# Mutating a minibinder against RimM

The target was ribosome maturation factor RimM from Bacteroidota.

Target sequence: METIPKTDCQKVGFFRKTHGVHGEVVLEFDEQFEYSVEESDRFFVELDGLLVPFFVEKDGFRFRSSKTAIVKFDWVDDEKYAKRLIGASAYLFHTEIIDEQDENESTFEGLMLIDSKLGEIGVIDHVDDYSGNIVFTVSYRGEELLIPFHEEMLVSYSESEGTLTLNLPDGLIDA

Starting minibinder: SRFSAKEIRQRAQAAKWLSRLIEENGPSEDAVRAAENVLGFLEDALYDDDDDDDDELSEEEIKEILSRMAKMKRLLSR

The predicted pose of the binder on its target:
Amino acid sequence: METIPKTDCQKVGFFRKTHGVHGEVVLEFDEQFEYSVEESDRFFVELDGLLVPFFVEKDGFRFRSSKTAIVKFDWVDDEKYAKRLIGASAYLFHTEIIDEQDENESTFEGLMLIDSKLGEIGVIDHVDDYSGNIVFTVSYRGEELLIPFHEEMLVSYSESEGTLTLNLPDGLIDA
Amino acid sequence: SRFSAKEIRQRAQAAKWLSRLIEENGPSEDAVRAAENVLGFLEDALYDDDDDDDDELSEEEIKEILSRMAKMKRLLSR
């Protein structure tokens, strides 16, 4: 027998309760999978020991918190069937799990790094994530600098201007 | 438009998974419901002229999708 083997899949959460009367459900997900669940158009739902594919409607996913989202699946249109999903585990393929490294590259790579005191530093050439320790590689005055990023340093971010302004610690960059 | 090639390929893959699931475990209510959803999507997508130009499906892909739909229809009719 060959259905979708669980060994190919990662549990990302479970359905906690129904939402509203039109078939929406609340997905509670492990925080590490936040990007993965947002980017996925299809979940495998474990029902009676079998992984059954359910497809998310267009615009049918919205975060409710950092650990919960409201999901509308195709053809789950009433509260009765939505209740069938409650308590069921949600899975994605391992290949569908988005690495935090890849997401950080998408967000920060290519931005101009600006220090609040020193001004323009340089373009972020590469982003590494060492178990939640984010490090930017930036060319500054002909040398590569490794600049740790922490949310406490954040001053501003402008996608339209392509800039990231940080309040860098004194002495990190020789002025 | 209404249907991208990505969406169609995802449902074609699901048709394969659901056919195997139904063949090997019988037509549970959940599996049948999922299969009917997938089949409806694919029928709409393949008969909707508006989506021909958005993301190309090869002739070989279309034939394979139609074959999977036919198999699933047979399984659902039992």
């Amino acid at each position: 027998m060959e259905t979708i083997p669980k060994t190919d899949c990662q549990k990302v959460g479970f359905f906690r309760k129904t939402h509203g009367v039109h078939g929406e459900v609340v997905l509670e997900f492990d925080e590490q999978f936040e990007y993965s669940v947002e980017e996925s158009d299809r979940f495998f739902v474990e029902l009676d020991g079998l992984l059954v594919p359910f497809f998310v409607e267009k615009d049918g996913f919205r975060f409710r918190s950092s650990k919960t989202a409201i999901v509308k699946f195709d053809w789950v249109d009433d509260e009765k069937y939505a209740k069938r999903l409650i308590g069921a585990s949600a899975y994605l393929f391992h290949t569908e799990i988005i690495d935090e490294q890849d997401e950080n590259e998408s967000t920060f790579e290519g931005l101009m790094l600006i220090d609040s005191k020193l001004g323009e530093i340089g373009v972020i050439d590469h982003v590494d994530d060492y178990s939640g320790n984010i490090v930017f590689t930036v060319s500054y005055r002909g040398e590569e600098l490794l600049i740790p990023f922490h949310e406490e340093m954040l001053v501003s971010y402008s996608e339209s201007e392509g800039t990231l302004t940080l309040n860098l610690p004194d002495g990190l960059i020789d002025a | 438009s209404r249907f991208s090639a990505k969406e169609i390929r995802q449902r074609a893959q699901a048709a394969k998974w659901l056919s195997r699931l139904i063949e090997e475990n019988g037509p549970s209510e959940d599996a049948v419901r999922a299969a009917e959803n997938v089949l409806g999507f694919l029928e709409d997508a393949l008969y909707d002229d508006d989506d021909d130009d958005d993301d190309e499906l090869s002739e070989e892909e279309i034939k394979e999708i139609l074959s999977r739909m036919a198999k699933m229809k047979r399984l659902l009719s039992r």

All structures and binding changes described here are computational predictions, and none was observed experimentally.

1. The first design carried Ala34Trp, in the binder's second helix, where the alanine only grazed Val52 and Pro53 on a strand of the target. Under this mutation, predicted affinity moved downward. The complex could no longer be modelled reliably, so there were no new contacts to interpret. A methyl group already within reach of the target may leave little spare room, and the indole was probably too large for it. The starting sequence remained the parent, the design on which the next mutation was made.

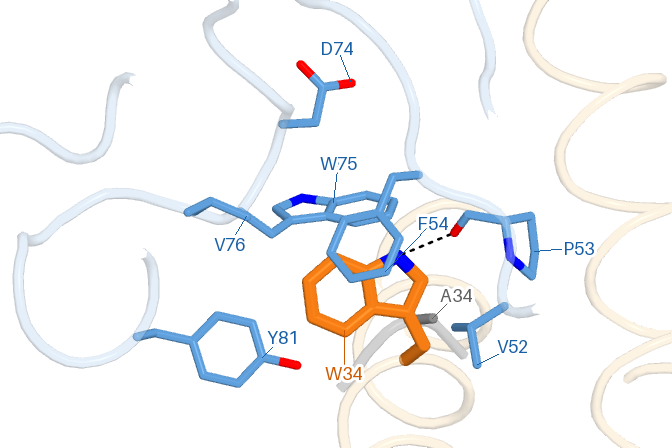
Ala34Trp beside target Val52, Pro53 and Trp75, with the old side chain in gray, the new one in orange and the target's residues in blue. Only one of the repeated predictions is pictured each time, with dashes for its possible hydrogen bonds; the text follows the consensus of the predictions, so the two can differ.

2. Ala14Val changed a residue in the binder's first helix that rested against target Pro53 and Phe55. The prediction flagged a possible loss of affinity, and the mutation was dropped. No dependable binding arrangement emerged. Valine adds only two methyl groups, but they branch close to the backbone, where they are hard to move aside. I suspect that the helix lay too close to the proline and phenylalanine rings to accept anything much bigger than alanine.

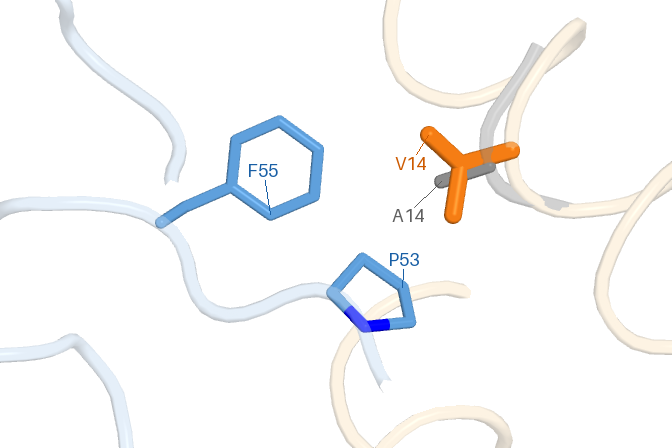
Ala14Val next to target Pro53 and Phe55.

3. Arg11Ile+Asp30Leu replaced a charged residue on each of those helices. Binder Arg11 had lain against target Phe55 and formed a salt bridge with Asp74. Binder Asp30 had touched Leu47, hydrogen-bonded to Tyr81 and paired with Arg84, although it also sat near the like charge of target Asp48. Predicted binding after these mutations was weaker, and the parent was kept. The placement of the binder became uncertain. Aliphatic side chains can make neither salt bridges nor hydrogen bonds, and that cost plausibly outweighed any relief from the repulsion with Asp48, but the blame could not be divided between the two sites.

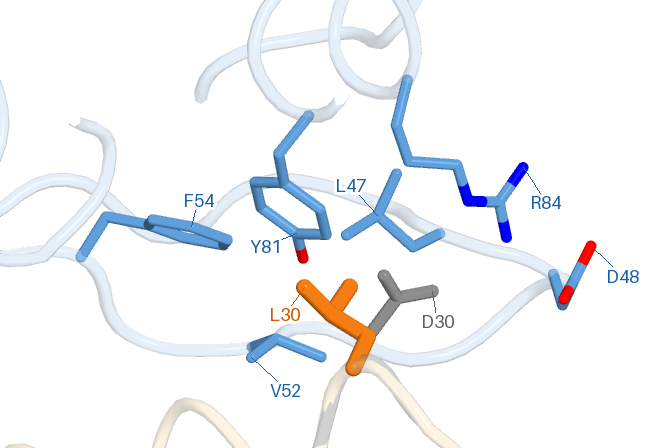
Asp30Leu, overlaid on the parent's pose, near target Leu47, Asp48, Tyr81 and Arg84.

4. Ala14Phe+Glu24Thr altered two positions on the first helix: the alanine against target Pro53 and Phe55, and a glutamate that touched Glu2 at the target's N-terminus. The computed call was that binding was down, so neither was retained. Again there was no trustworthy model of the complex. Since valine alone had fared poorly at position 14, crowding by the still larger phenylalanine seemed the likeliest cause, although the threonine may have contributed.

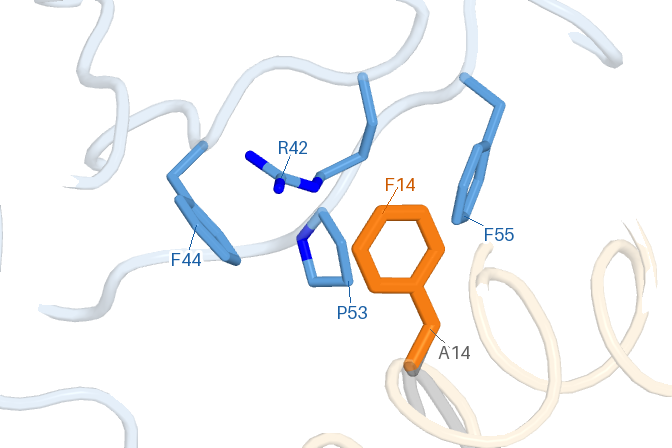
Ala14Phe, superimposed on the parent's pose, with target Phe44, Pro53 and Phe55.

5. Arg2Ala shortened a side chain in the binder's N-terminal loop that had made only glancing contact with target Lys58. Under this mutation, predicted affinity for the target went down, and the parent stood. The variant had no well-defined position on the target. The contacts did not explain this, since the arginine had appeared to do very little at the interface.

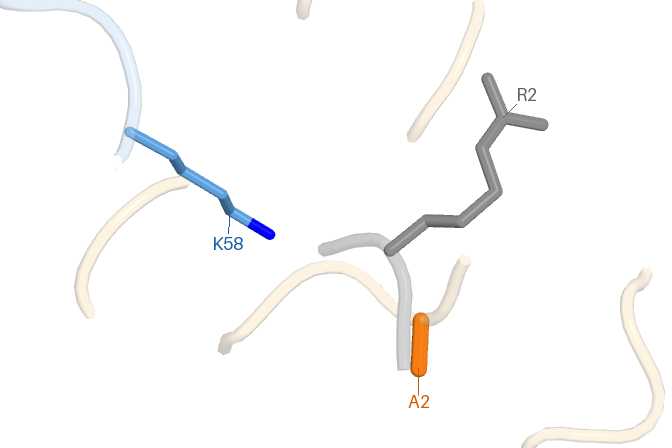
Arg2Ala, laid over the parent's pose, near target Lys58.

6. Gln10Arg put a positive charge on the first helix, where the glutamine had leaned on target Phe55. The binder's modelled affinity moved upward, and this design became the parent. Arg10 kept the Phe55 contact and reached target Asp41, lying against it and forming a salt bridge. Binder Lys6 gave up its own bridge to Asp41, while binder Arg20 picked up a contact with target Glu2. Arginine probably suited the site because its long stem could cover the aromatic ring while its tip met the carboxylate. That benefit apparently exceeded the cost of approaching the positive charge of target Arg42.

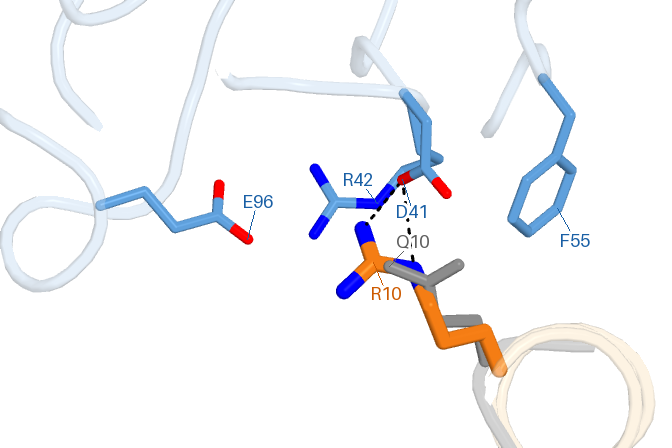
Gln10Arg among target Asp41, Arg42, Phe55 and Glu96.

7. Ala31Val+Ala34Ser changed neighboring turns of the second helix. Ala31 had no consistent contact with the target, and Ala34 lightly touched Val52, Pro53 and Trp75. The pair registered as a possible gain in predicted affinity, and both were carried forward. Ser34 hydrogen-bonded to the backbone of target Pro53, and Val31 just reached Val52. Elsewhere, binder Arg11 added a salt bridge to Asp41 and binder Val38 settled against Phe55, while binder Arg33 lost its packing against Trp75. Serine could plausibly satisfy an exposed backbone group in a space too tight for tryptophan. The hydrogen bond is an attractive explanation, but neither mutation was tested alone.

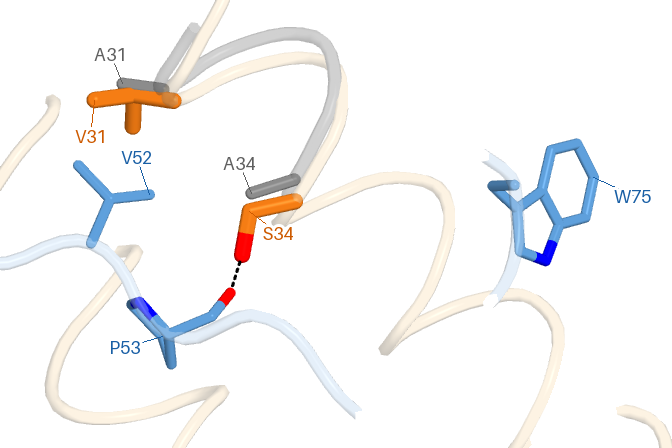
Ala31Val+Ala34Ser facing target Val52, Pro53 and Trp75.

8. In Arg11Ile+Leu39Val, the first mutation replaced an arginine that by then bridged both target Asp41 and Asp74 and lay across Phe55. The second trimmed a leucine in the second helix that had no regular target contact. Binding was predicted to be much weaker, and the pair was discarded. No reliable complex was obtained. Arg11Ile had now appeared in two unfavorable designs, which suggested that the acidic loops needed a positive partner here. It was never isolated, however, and Leu39Val might have disturbed the binder's own packing.

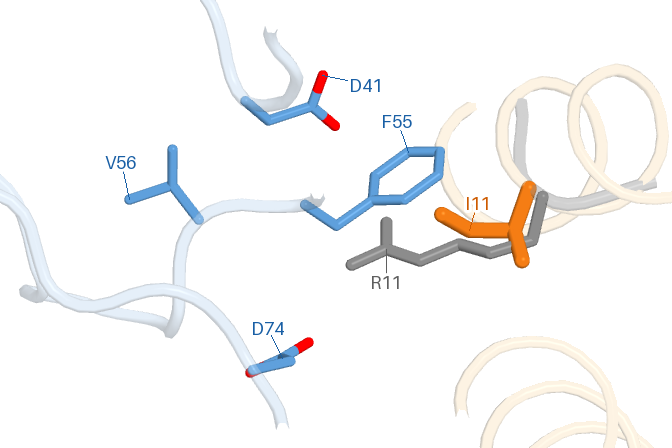
Arg11Ile, placed on the parent's pose, with target Asp41, Phe55 and Asp74.

9. Glu24Gln removed a negative charge near the end of the first helix, where the glutamate now rested on target Met1. Here the prediction was that binding stayed about flat, and the parent was unchanged. Gln24 only brushed Met1 and Thr3. The two side chains are similar in size, and at this edge of the interface, beside a probably mobile chain terminus, the charge seemed to matter little.

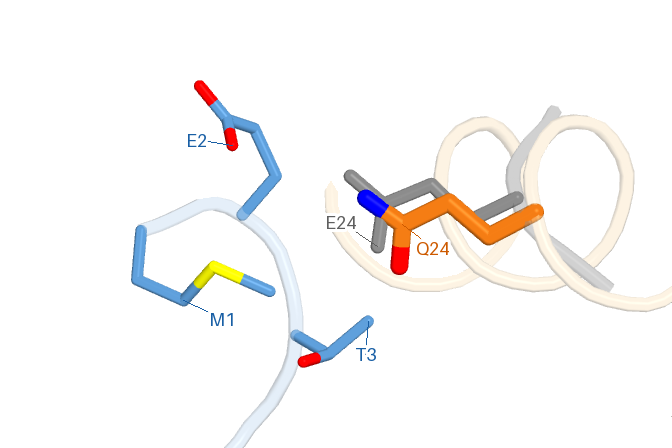
Glu24Gln beside target Met1, Glu2 and Thr3.

10. Glu7Thr+Val31Trp involved two marginal contacts: Glu7 in the first helix skimmed target Lys58, and Val31 in the second skimmed Val52. Under these mutations, computed affinity for the target went down sharply, and both were left behind. The binder could not be placed with any certainty. Tryptophan may have been too bulky for a gap that accommodated alanine or valine, and threonine may have lost a weak attraction to the lysine. This design could not distinguish between those possibilities.

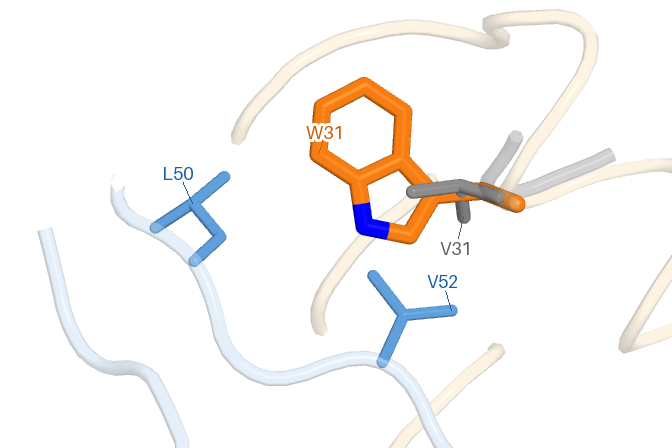
Val31Trp near target Leu50 and Val52.

11. Leu21Met+Gly40Ala changed a first-helix leucine that sat against target Thr3 and Leu50, and a second-helix glycine with no lasting target contact. Predicted affinity moved upward, making this the new parent. Met21 kept Thr3 and exchanged Leu50 for Ile4, while the new methyl of Ala40 met target Trp75. Binder Arg20 lost its contact with Glu2. The flexible methionine may have fitted the target's N-terminal segment better, and alanine both favors a helix more than glycine does and offers some nonpolar surface to the indole. Either or both could have produced the gain.

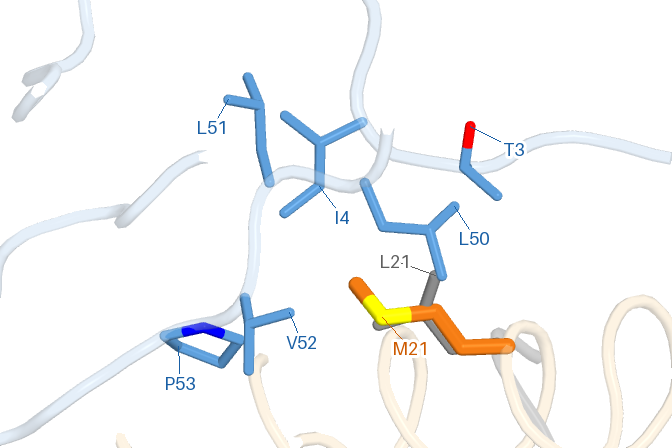
Leu21Met with target Thr3, Ile4 and Leu50.

12. Asn37Met replaced a second-helix residue that lay against target Trp75. The calculation pointed to a possible loss of affinity, and the asparagine was kept. Methionine did retain Trp75 and extended to Phe55 and Asp74, and binder Arg20 regained Glu2, so broader contact did not mean a better design. One reading is that the longer, nonpolar side chain crowded the site and covered the Asp74 carboxylate without offering it a hydrogen bond.

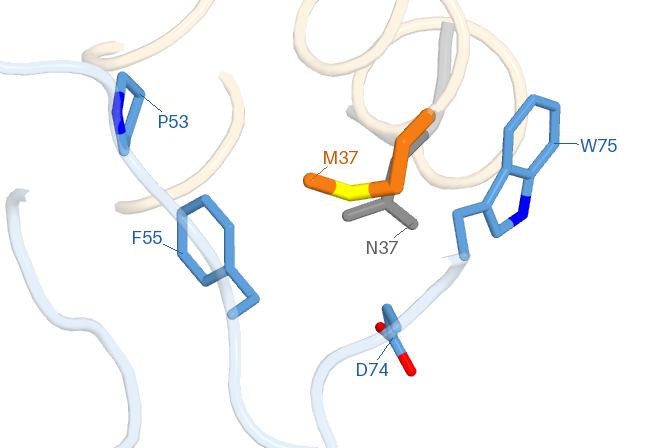
Asn37Met among target Phe55, Asp74 and Trp75.

13. Leu18Phe enlarged the first-helix residue that packed against target Pro53. Modelled binding was far weaker afterward, and the parent was retained. Phe18 still touched Pro53, and binder Trp17 now did too, but the Ser34 hydrogen bond to that proline's backbone was gone, as was the salt bridge from Arg11 to target Asp41. The rigid ring probably shifted the binder on the target, keeping its own contact at the expense of polar interactions that depended on precise geometry.

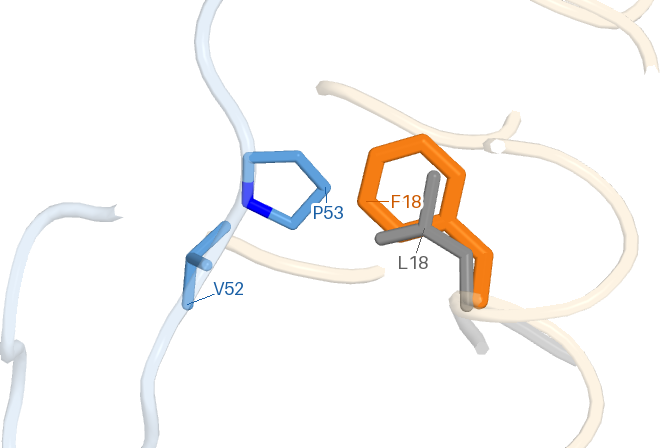
Leu18Phe next to target Val52 and Pro53.

14. Asn37Ser returned to the binder asparagine lying on target Trp75. The computed verdict was that binding was up, and this design became the parent. Ser37 touched both Trp75 and Asp74, with no other contact changes apparent. Methionine had also reached Asp74, so that contact alone could not explain the gain. Taken together, the variants suggested that a small polar side chain let the helix sit comfortably against this loop, although no new hydrogen bond was evident.

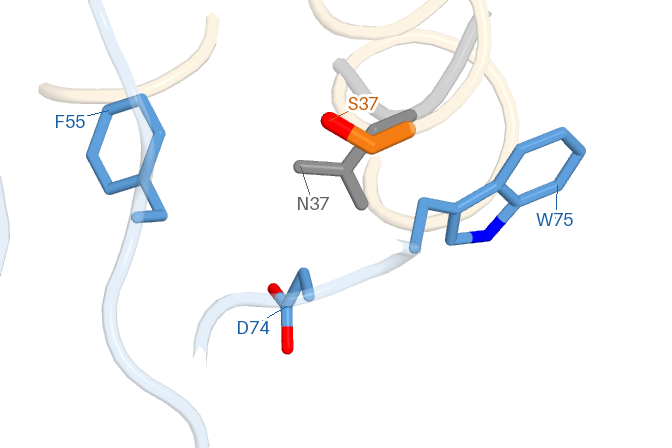
Asn37Ser with target Phe55, Asp74 and Trp75.

15. Asn25His changed the residue at the end of the binder's first helix that touched target Leu50. Under this mutation, predicted affinity held roughly steady, and the histidine was not adopted. His25 made the same contact with Leu50 and added nothing new. This peripheral position seemed to have room for either polar side chain.

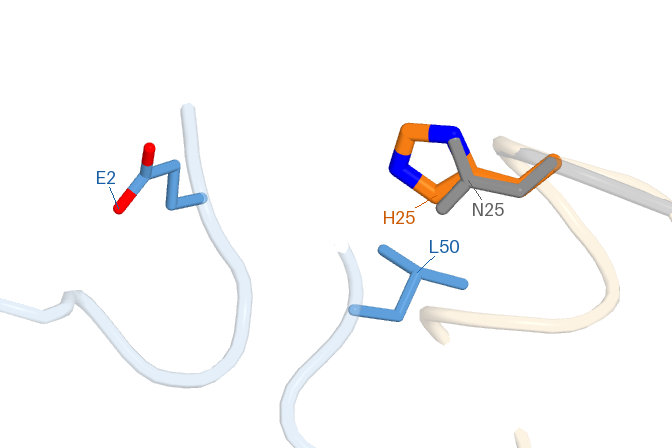
Asn25His near target Glu2 and Leu50.

The best design overall was design 14, which carried Gln10Arg+Leu21Met+Ala31Val+Ala34Ser+Asn37Ser+Gly40Ala. It was predicted to bind far better than the starting minibinder, and its interface was modelled with confidence.

Final sequence: SRFSAKEIRRRAQAAKWLSRMIEENGPSEDVVRSAESVLAFLEDALYDDDDDDDDELSEEEIKEILSRMAKMKRLLSR

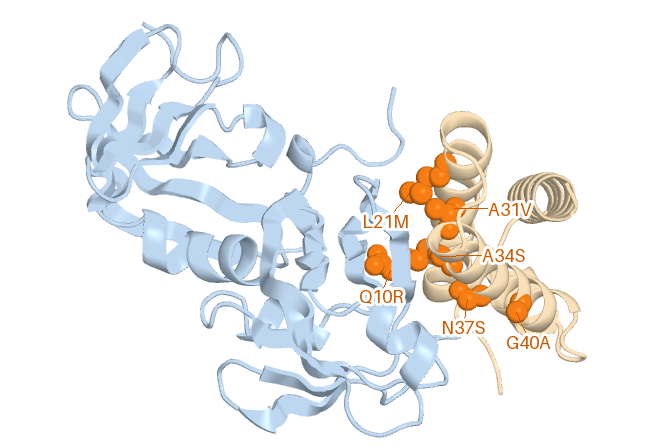
The whole final complex, with the target in pale blue, the binder in pale orange and the side chains that differ from the start as orange spheres.

Against RimM, the predictions favored two helices fitted closely over the strand bearing Pro53 and Phe55, with charged groups to either side. On the binder's first helix, that meant arginine at position 10, which in the final model paired with target Asp41 and Glu96, and probably at position 11, which bridged Asp41 and Asp74. Position 14 did best as alanine, and position 18 as leucine. Trp17 lay against target Ile4, Phe44 and Phe93, and Met21 against Thr3, although Trp17 was never varied and Met21 was tested only in a pair.

On the second helix, the predictions favored small side chains: serine at 37 against the target's Asp74 and Trp75 loop and, with the same caution about paired mutations, valine at 31, serine at 34 for the Pro53 backbone and alanine at 40 for Trp75. Binder Arg33 and Glu36 also covered Trp75, Val38 met Phe55, and Asp30 engaged Tyr81 and Arg84. Positions 24 and 25 tolerated conservative polar changes, whereas Arg2 seemed worth keeping for reasons that remained unclear. The changes to avoid, on these predictions, were added bulk at positions 14, 18, 34 and 37, probably a large aromatic ring at 31, and nonpolar replacements for the salt-bridging residues.